Mutating a minibinder against the N-terminal domain of GspE

The target is a type II secretion system protein GspE N-terminal domain-containing protein from a Planctomycetota bacterium.

Target sequence: MKGMERITTVRLAEALSQAAAVPNEKITEALYQQDSTGVPFPELLVEGGDISEWDLAKLVVQHFQLPFLMASNFQIDPNAVACLPEEFLFEHRMLPLHVLGTTLTVSMPVLVTHKVLQEAQQLSSKNLFPIVGLGSENLRFLYELFPSHPRDGDDRRRKQLEKRGTGQSGDSWESIFDVGDQEVLKDLGL

Starting minibinder, the first template: GDDDDDDEEEEEEEEEEIEELIEFLKKRLKNAKEFLKELEEKLEELAKSKEGSEDEKKEMKTLEFLKKMAKKEIEFLEFLISVLEKYQKKQ

Structure prediction before any mutation:
């Protein structure tokens, strides 16, 4: 597991540098802070304003060819939400979407680590199927689901991400995904 | 000498980490393929009912979307495993 986190970190840092999305010195500084504090370096870059959450999600989707989902207008299954503890969901900006058989589909920001996915599998007793989403949108929906949840640090982060986080508004999940997917393909020259 | 032993130990640890990563990705791949199968079975079940309630129509759209996502995840995992296995053999 340690090796996977290191390989993923290096590949993401390389993608950020190659795309010139973040100055190399900021990437290096965030990697150093990740090693010393345990906070994932992409989270440090987003919170520091070095890259928007949207631009990071686009780069991750493009570079890793991962599935992407805007959480707007998705009909969230309450049975899926019940699979994971409220505090865990808020801590990781993880939004359960759907449960079918042994598989729990979750929207998660690109900032969630592999270790967090394994912890979620243990807590839910489900196989997790992750889809990349925007943490700011996930948090908005989490407050709708749990309106009594404390808002201190989460509120500050939510406001910062809302300035950057709404790329699309739509009634169809397929429409939202297709738009984001086509933008990634155009960037790749496909 | 001592330097040779240190270099050999580091190379063995790196090979073990890559092998563990490949095995983990293969487990994720298996899970994604099982999920795709579950999605296809549920879609066939809903298509057979033909009752066409709004809730069933919304669920079918959700499942079709998730089927697209599972196919993308499978493609990504197969690619990543292939790359890592080629890297491992070149070492």
């Amino acid at each position: 597991m340690k090796g996977m986190e290191r390989i993923t970190t290096v590949r993401l840092a390389e993608a950020l540098s190659q795309a010139a999305a973040v100055p190399n010195e900021k990437i290096t500084e965030a990697l150093y802070q990740q090693d010393s504090t345990g906070v994932p370096f992409p989270e440090l870059l987003v919170e520091g304003g070095d890259i928007s959450e949207w631009d990071l999600a686009k780069l991750v989707v493009q570079h890793f060819q991962l599935p992407f989902l805007m959480a707007s207008n998705f009909q969230i299954d309450p049975n899926a939400v019940a699979c994971l503890p409220e505090e865990f969901l808020f801590e990781h900006r993880m939004l359960p979407l759907h449960v079918l058989g042994t598989t729990l589909t979750v929207s998660m920001p690109v900032l969630v680590t592999h270790k967090v996915l394994q912890e979620a599998q243990q807590l839910s007793s489900k196989n997790l199927f992750p889809i990349v989403g925007l943490g700011s949108e996930n948090l908005r929906f989490l407050y709708e689901l749990f309106p009594s949840h404390p808002r201190d640090g989460d509120d500050r982060r939510r406001k910062q991400l809302e300035k950057r986080g709404t790329g699309q508004s739509g009634d169809s999940w397929e429409s939202i995904f297709d738009v984001g997917d086509q933008e990634v393909l155009k960037d790749l020259g496909l | 000498g001592d330097d040779d032993d240190d270099d050999e130990e580091e190379e063995e640890e790196e090979e073990e980490e890559i092998e563990e990563l490949i095995e983990f990705l293969k487990k994720r791949l298996k899970n994604a393929k099982e999920f795709l199968k579950e999605l296809e079975e549920k879609l066939e079940e809903l298509a057979k009912s033909k009752e066409g309630s709004e809730d069933e129509k919304k669920e079918m759209k959700t499942l079709e979307f998730l089927k697209k996502m599972a196919k993308k995840e499978i493609e990504f995992l197969e690619f990543l495993i292939s790359v890592l296995e080629k890297y491992q053999k070149k070492q």

All structures and outcomes here are computed by a prediction model, and none is measured in an experiment.

1. What happens when the binder takes F24I and K42Y together? F24 rests against target H114 and Q118, and K42 against target L100. The mutant is a poorer predicted binder, so the template stays. I24 keeps H114 but loses Q118, Y42 still meets L100, and the binder shifts on the target. Isoleucine may be too short to replace the aromatic ring, though either mutation could be responsible.

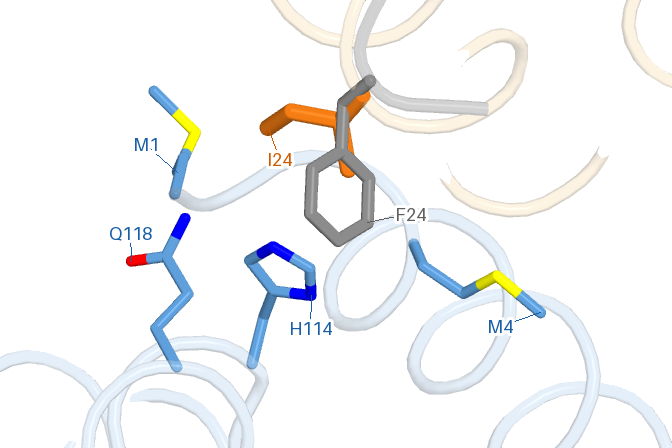
F24I near target M1, M4, H114 and Q118, with the old side chain in gray, the new one in orange and target residues in blue. Each close-up shows one of several predicted models, with close polar atoms joined by dashes; the discussion ignores those that don't recur across predictions.

2. Does L80I matter, given that this leucine in the binder's second helix has no steady contact with the target? The mutation is predicted to be harmless, with no real gain, and is not kept. I80 makes no steady contact either, which may be why the two isomers are interchangeable. A salt bridge appears elsewhere, between binder E14 and target R6, without improving the outcome.

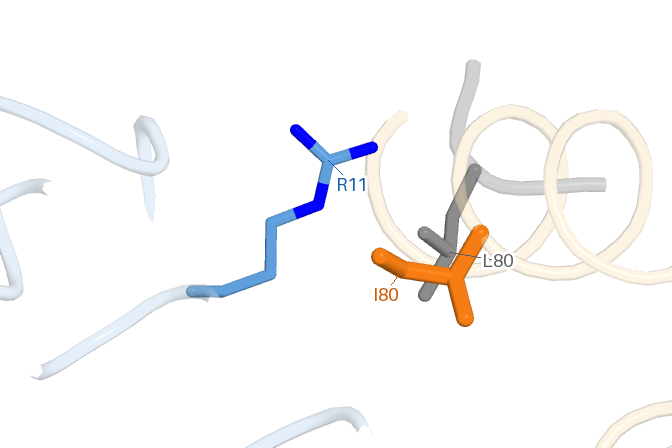
L80I near target R11.

3. Binder E73 lies against target F129, so what does reversing its charge with E73R do? Affinity is expected to stay about the same, and the template keeps glutamate. R73 still touches F129, and also reaches target P130 and hydrogen-bonds to its backbone. Both side chains have a hydrocarbon stem that can lie on a ring, which may count for more here than the charge at the tip.

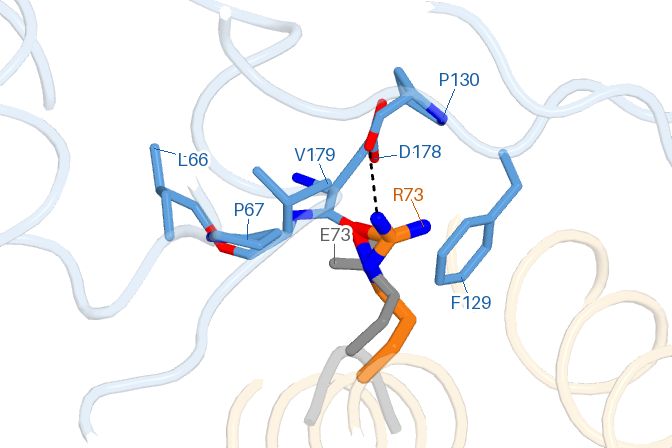
E73R among target L66, P67, F129, P130, D178 and V179.

4. How does L21A fare, trimming a leucine in the binder's first helix that sits on target M4? It comes out ahead in the prediction and becomes the template. A21 still touches M4, while binder E17 now meets target K2 and binder E14 forms a salt bridge with target R6. The smaller side chain may let the helix settle more comfortably against the start of the target chain. The salt bridge alone is an unlikely explanation, since it also appeared with L80I.

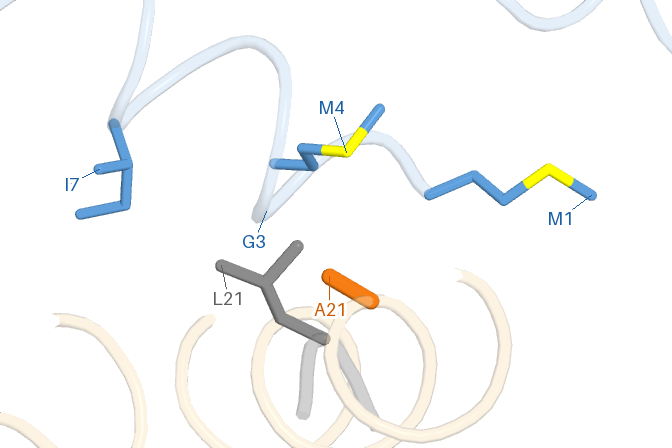
L21A beside target M1, G3, M4 and I7.

5. What about E14I with L39F? Binder E14 lies against target R6 and pairs with its charge, and binder L39 touches target L100. The pair is expected to reduce affinity and is dropped. I14 cannot form a salt bridge and only grazes R6. F39 spreads over target L100, T103 and F129, and binder E38 gains a hydrogen bond to T103. However, binder F35 moves off L100 toward target N127 and L128, and binder N31 stops resting on N127. The cost could lie in the lost charge pair or in the larger ring displacing its neighbors.

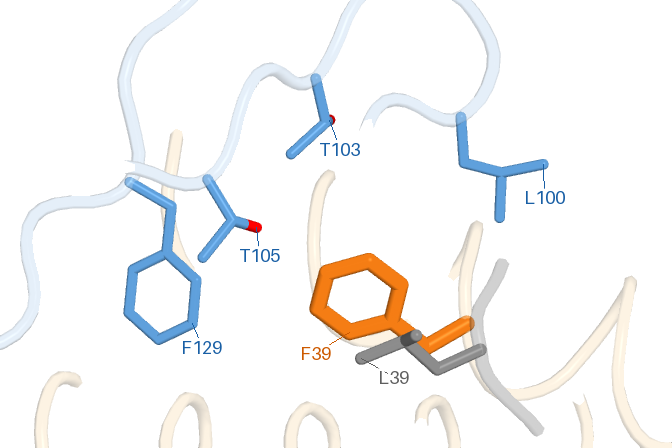
L39F beside target L100, T103, T105 and F129.

6. Binder I18 only brushes target G3, so does shortening it with I18V make a difference? The mutant is about level by the score and is not adopted. V18 has no steady contact with the target, which suggests that the original light touch contributes little.

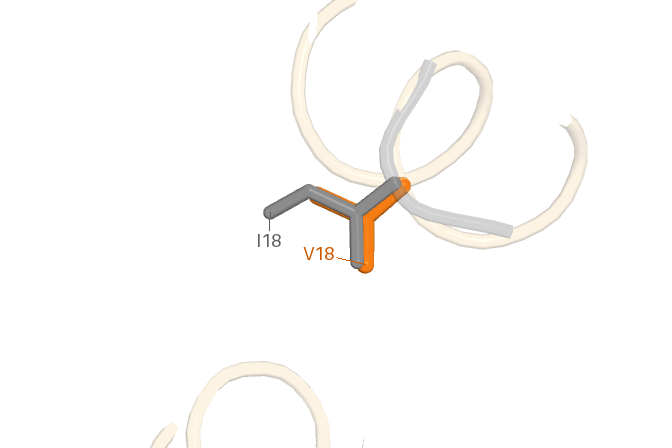
I18V, with no target residue close enough to be drawn.

7. What follows from V83F, which puts a ring where the binder's valine touches target R11? The mutant is predicted to bind about as well as the template, which stays. F83 reaches target I7 as well as R11, and binder F65 picks up target L185. Meanwhile, binder L66 loses target T105 and binder L80 loses target M4, so the gains and losses may cancel.

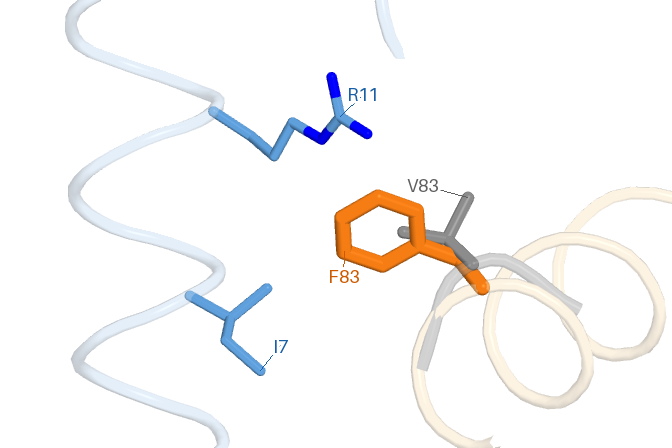
V83F beside target I7 and R11.

8. How do L25M and L39H work together, when binder L25 rests on target M4 and binder L39 on target L100? They are predicted to be very harmful and are discarded. The model cannot place this mutant with confidence, so there are no new contacts to interpret. Polar histidine may be a poor partner for L100, but the more flexible methionine at position 25 could share the blame.

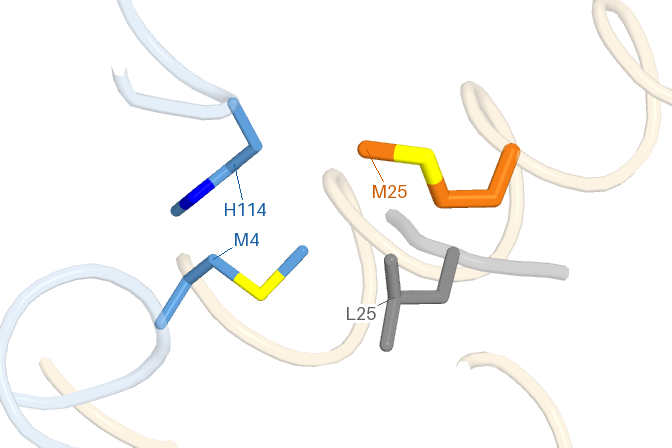
L25M near target M4 and H114.

9. What is the effect of E17D with L66M? Binder E17 touches target K2, and binder L66 lies on target H98 and T105. This mutant comes out behind in the prediction, leaving the template unchanged. The shorter D17 has no steady contact. M66 keeps both of the leucine's partners and adds target F74, but binder E59 loses its hydrogen bond to H98. Either loss might outweigh the added contact, and aspartate is also less favorable in a helix than glutamate.

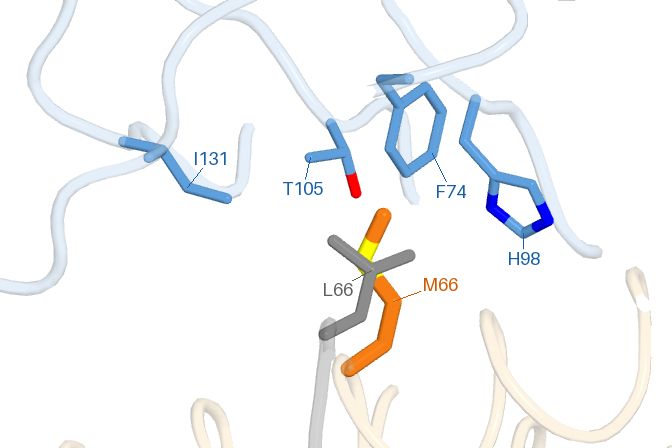
L66M beside target F74, H98, T105 and I131.

10. Where do F35W and L39N lead? Binder F35 covers target L100, T103 and F129, and binder L39 joins it on L100. The mutant is far inferior by the score and is set aside. No reliable binding arrangement emerges, so any reason is tentative. Tryptophan may be too bulky for this patch, asparagine too polar for it, or both.

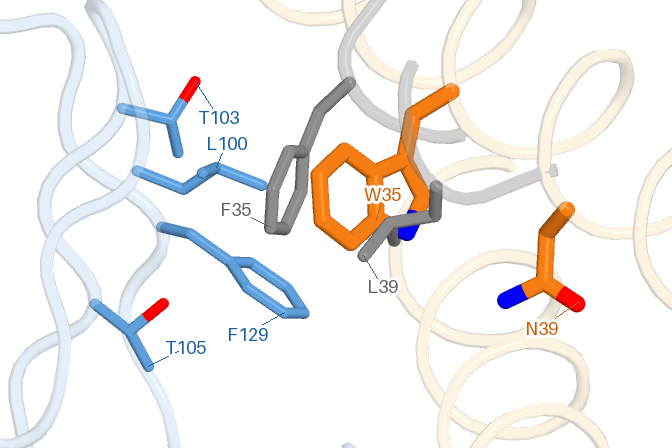
F35W and L39N near target L100, T103, T105 and F129.

11. What if binder E73, still against target F129, loses its charge through E73V? The mutation is predicted to be neutral and is not carried forward. V73 touches target P67 as well as F129. Elsewhere, binder E14 loses its salt bridge to target R6, and binder L66 and L80 lose target T105 and M4, respectively. With acidic, basic and nonpolar residues all faring alike, position 73 seems to need little beyond some contact with F129.

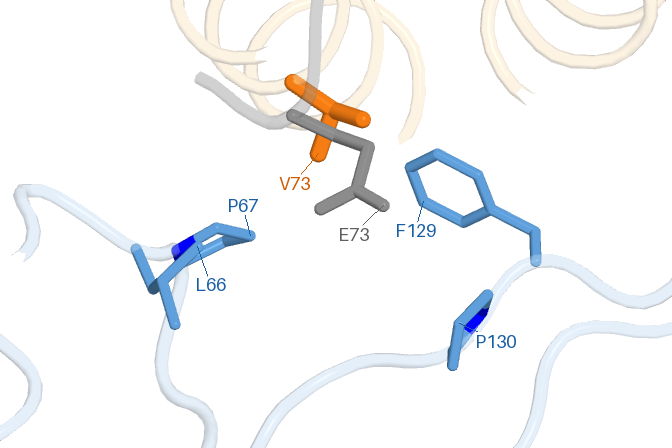
E73V beside target L66, P67, F129 and P130.

12. How does L39F do in the company of F65S? Binder L39 touches target L100, and binder F65 lies on target L69 and F74. The combination is expected to reduce affinity sharply, so the template stands. F39 again covers L100, T103 and F129 on the target, while S65 keeps only F74. The binder shifts, and its E14, E17 and F24 lose target R6, K2 and Q118, respectively. The drop is larger than when L39F came with E14I, which suggests that a small polar serine poorly replaces the ring, although F65S is never tested alone.

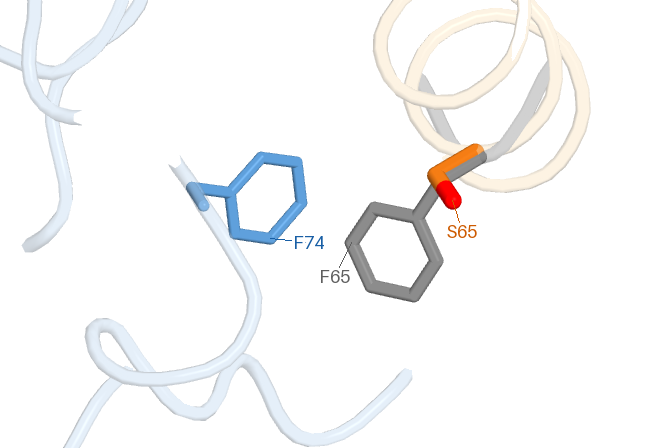
F65S near target F74, with the old binder laid onto the new pose.

13. What comes of M69A with L80E? Binder M69 lies against target P67, F129 and I131, and binder L80 now rests on target M4. The mutant is a much better predicted binder and becomes the template, carrying L21A with it. A69 keeps P67 and F129 but gives up I131. E80 still touches M4 and adds a salt bridge to target R11. Binder F24 also gains target L117, while binder L66 loses target T105. Alanine may relieve crowding while glutamate supplies a complementary charge, but their shares of the gain cannot be separated.

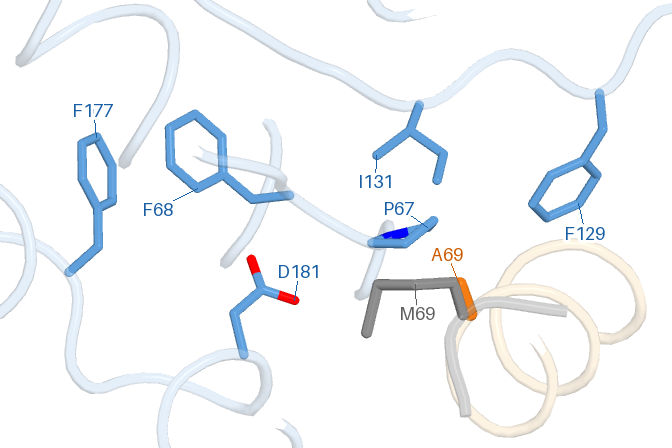
M69A among target P67, F68, F129, I131, F177 and D181.

14. How does the binder respond to L66V and A70R, when its L66 touches target H98 and its A70 touches target F129? The mutant falls far behind in the prediction and is not kept. V66 leaves H98, both new residues lie against F129, and the binder changes position. Binder F24, F35 and F76 lose target L117, F129 and L66, respectively. A long arginine may not fit where alanine did, and valine is both shorter than leucine and less suited to a helix.

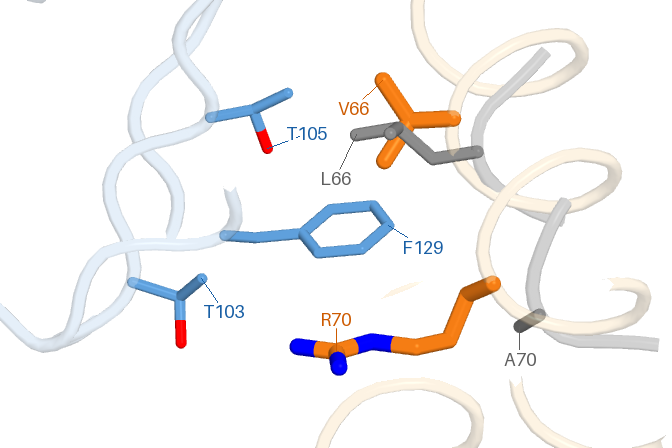
L66V and A70R near target T103, T105 and F129, with the old binder laid onto the new pose.

15. Do K61T and F79Y change anything? Binder K61 has no steady target contact, and binder F79 rests on target R11. Together they are predicted to be harmless but no help, so the template remains. Neither new residue holds a steady contact. Binder L66 gains target F74, and binder E17 loses a hydrogen bond to the backbone of target G3. The contact between F79 and R11 therefore appears dispensable.

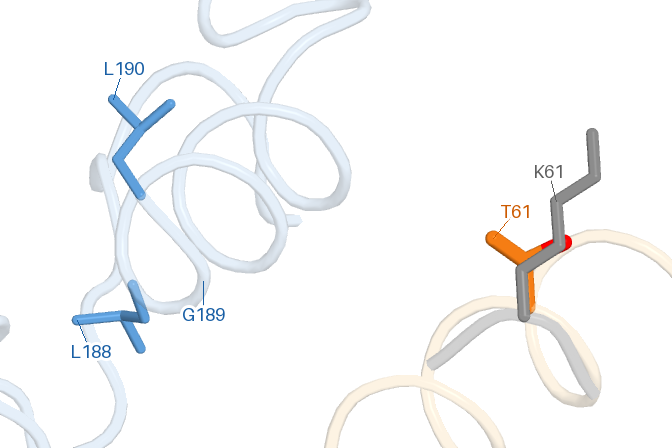
K61T near target L188, G189 and L190.

16. What happens with E10P and E80R? Binder E10 has no steady partner on the target, while binder E80 touches target M4 and pairs with target R11. The mutant is inferior by the score and is dropped. P10 makes no steady contact, and R80 loses both partners and only skims target V179. The binder shifts, with its F24 leaving target L117 and Q118 and its E17 losing the hydrogen bond to target G3. Repulsion between R80 and R11 is a plausible cause, though proline could also disturb the first helix.

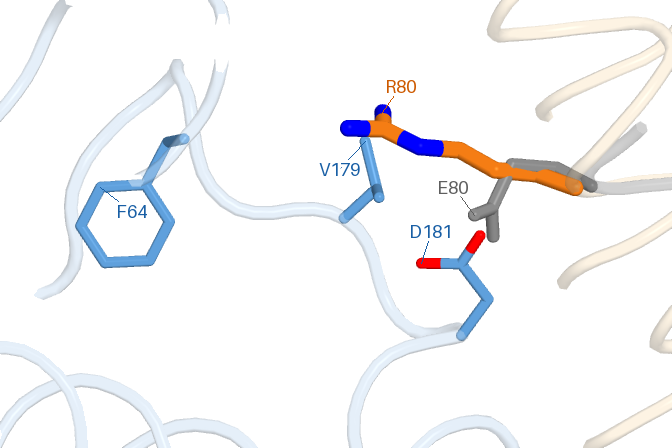
E80R near target F64, V179 and D181, with the old binder laid onto the new pose.

17. Does D2P have an effect, in a loop at the start of the binder where aspartate has no steady target contact? Affinity is expected to be essentially unchanged, and the mutation is not kept. P2 has no steady contact either, and a proline here probably has no helix to interrupt.

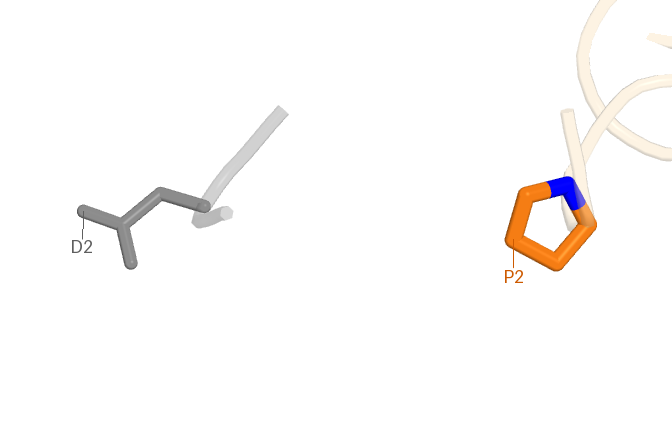
D2P, with the old binder laid onto the new pose and no target residue close enough to be drawn.

The best design overall is the mutant from trial 13, which carries L21A, M69A and L80E. It is a far better predicted binder than the starting design, and its interface is modelled with confidence.

Final sequence: GDDDDDDEEEEEEEEEEIEEAIEFLKKRLKNAKEFLKELEEKLEELAKSKEGSEDEKKEMKTLEFLKKAAKKEIEFLEFEISVLEKYQKKQ

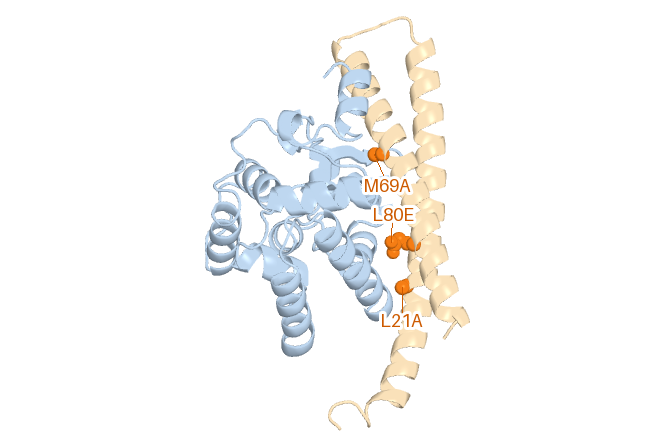
The whole final complex, with the target in pale blue, the binder in pale orange and the side chains that differ from the start as orange spheres.

For this target, the predictions favor two helices that combine large nonpolar side chains with small ones at close approaches. On the binder's first helix, F24 covers target M1, H114, L117 and Q118, L25 meets target M4, and F35 and L39 share the patch around target L100. On the second, F65 lies on target L69, F74, I131, V184 and L188, and binder L66 meets target H98. Alanine is favored at binder position 21, facing target M4, and appears to suit positions 69 and 70, facing target F129. Of these positions, only 21 is tested alone.

The predictions also favor glutamates near the target's basic first residues, with binder E80 facing R11, E14 facing R6 and E17 facing K2. Binder K68 and K72 pair with target D187 and D181, though neither is varied. Binder position 73 accepts quite different side chains, and positions 2, 18, 61, 79 and 83 tolerate the changes tried.

Judging from the paired mutations, the changes to avoid in the binder are polar residues at 39 or 65, a smaller side chain at 24, extra bulk at 35 or 70, and a positive charge at 80. Added contacts alone do not make a better predicted binder, and a smaller side chain sometimes does.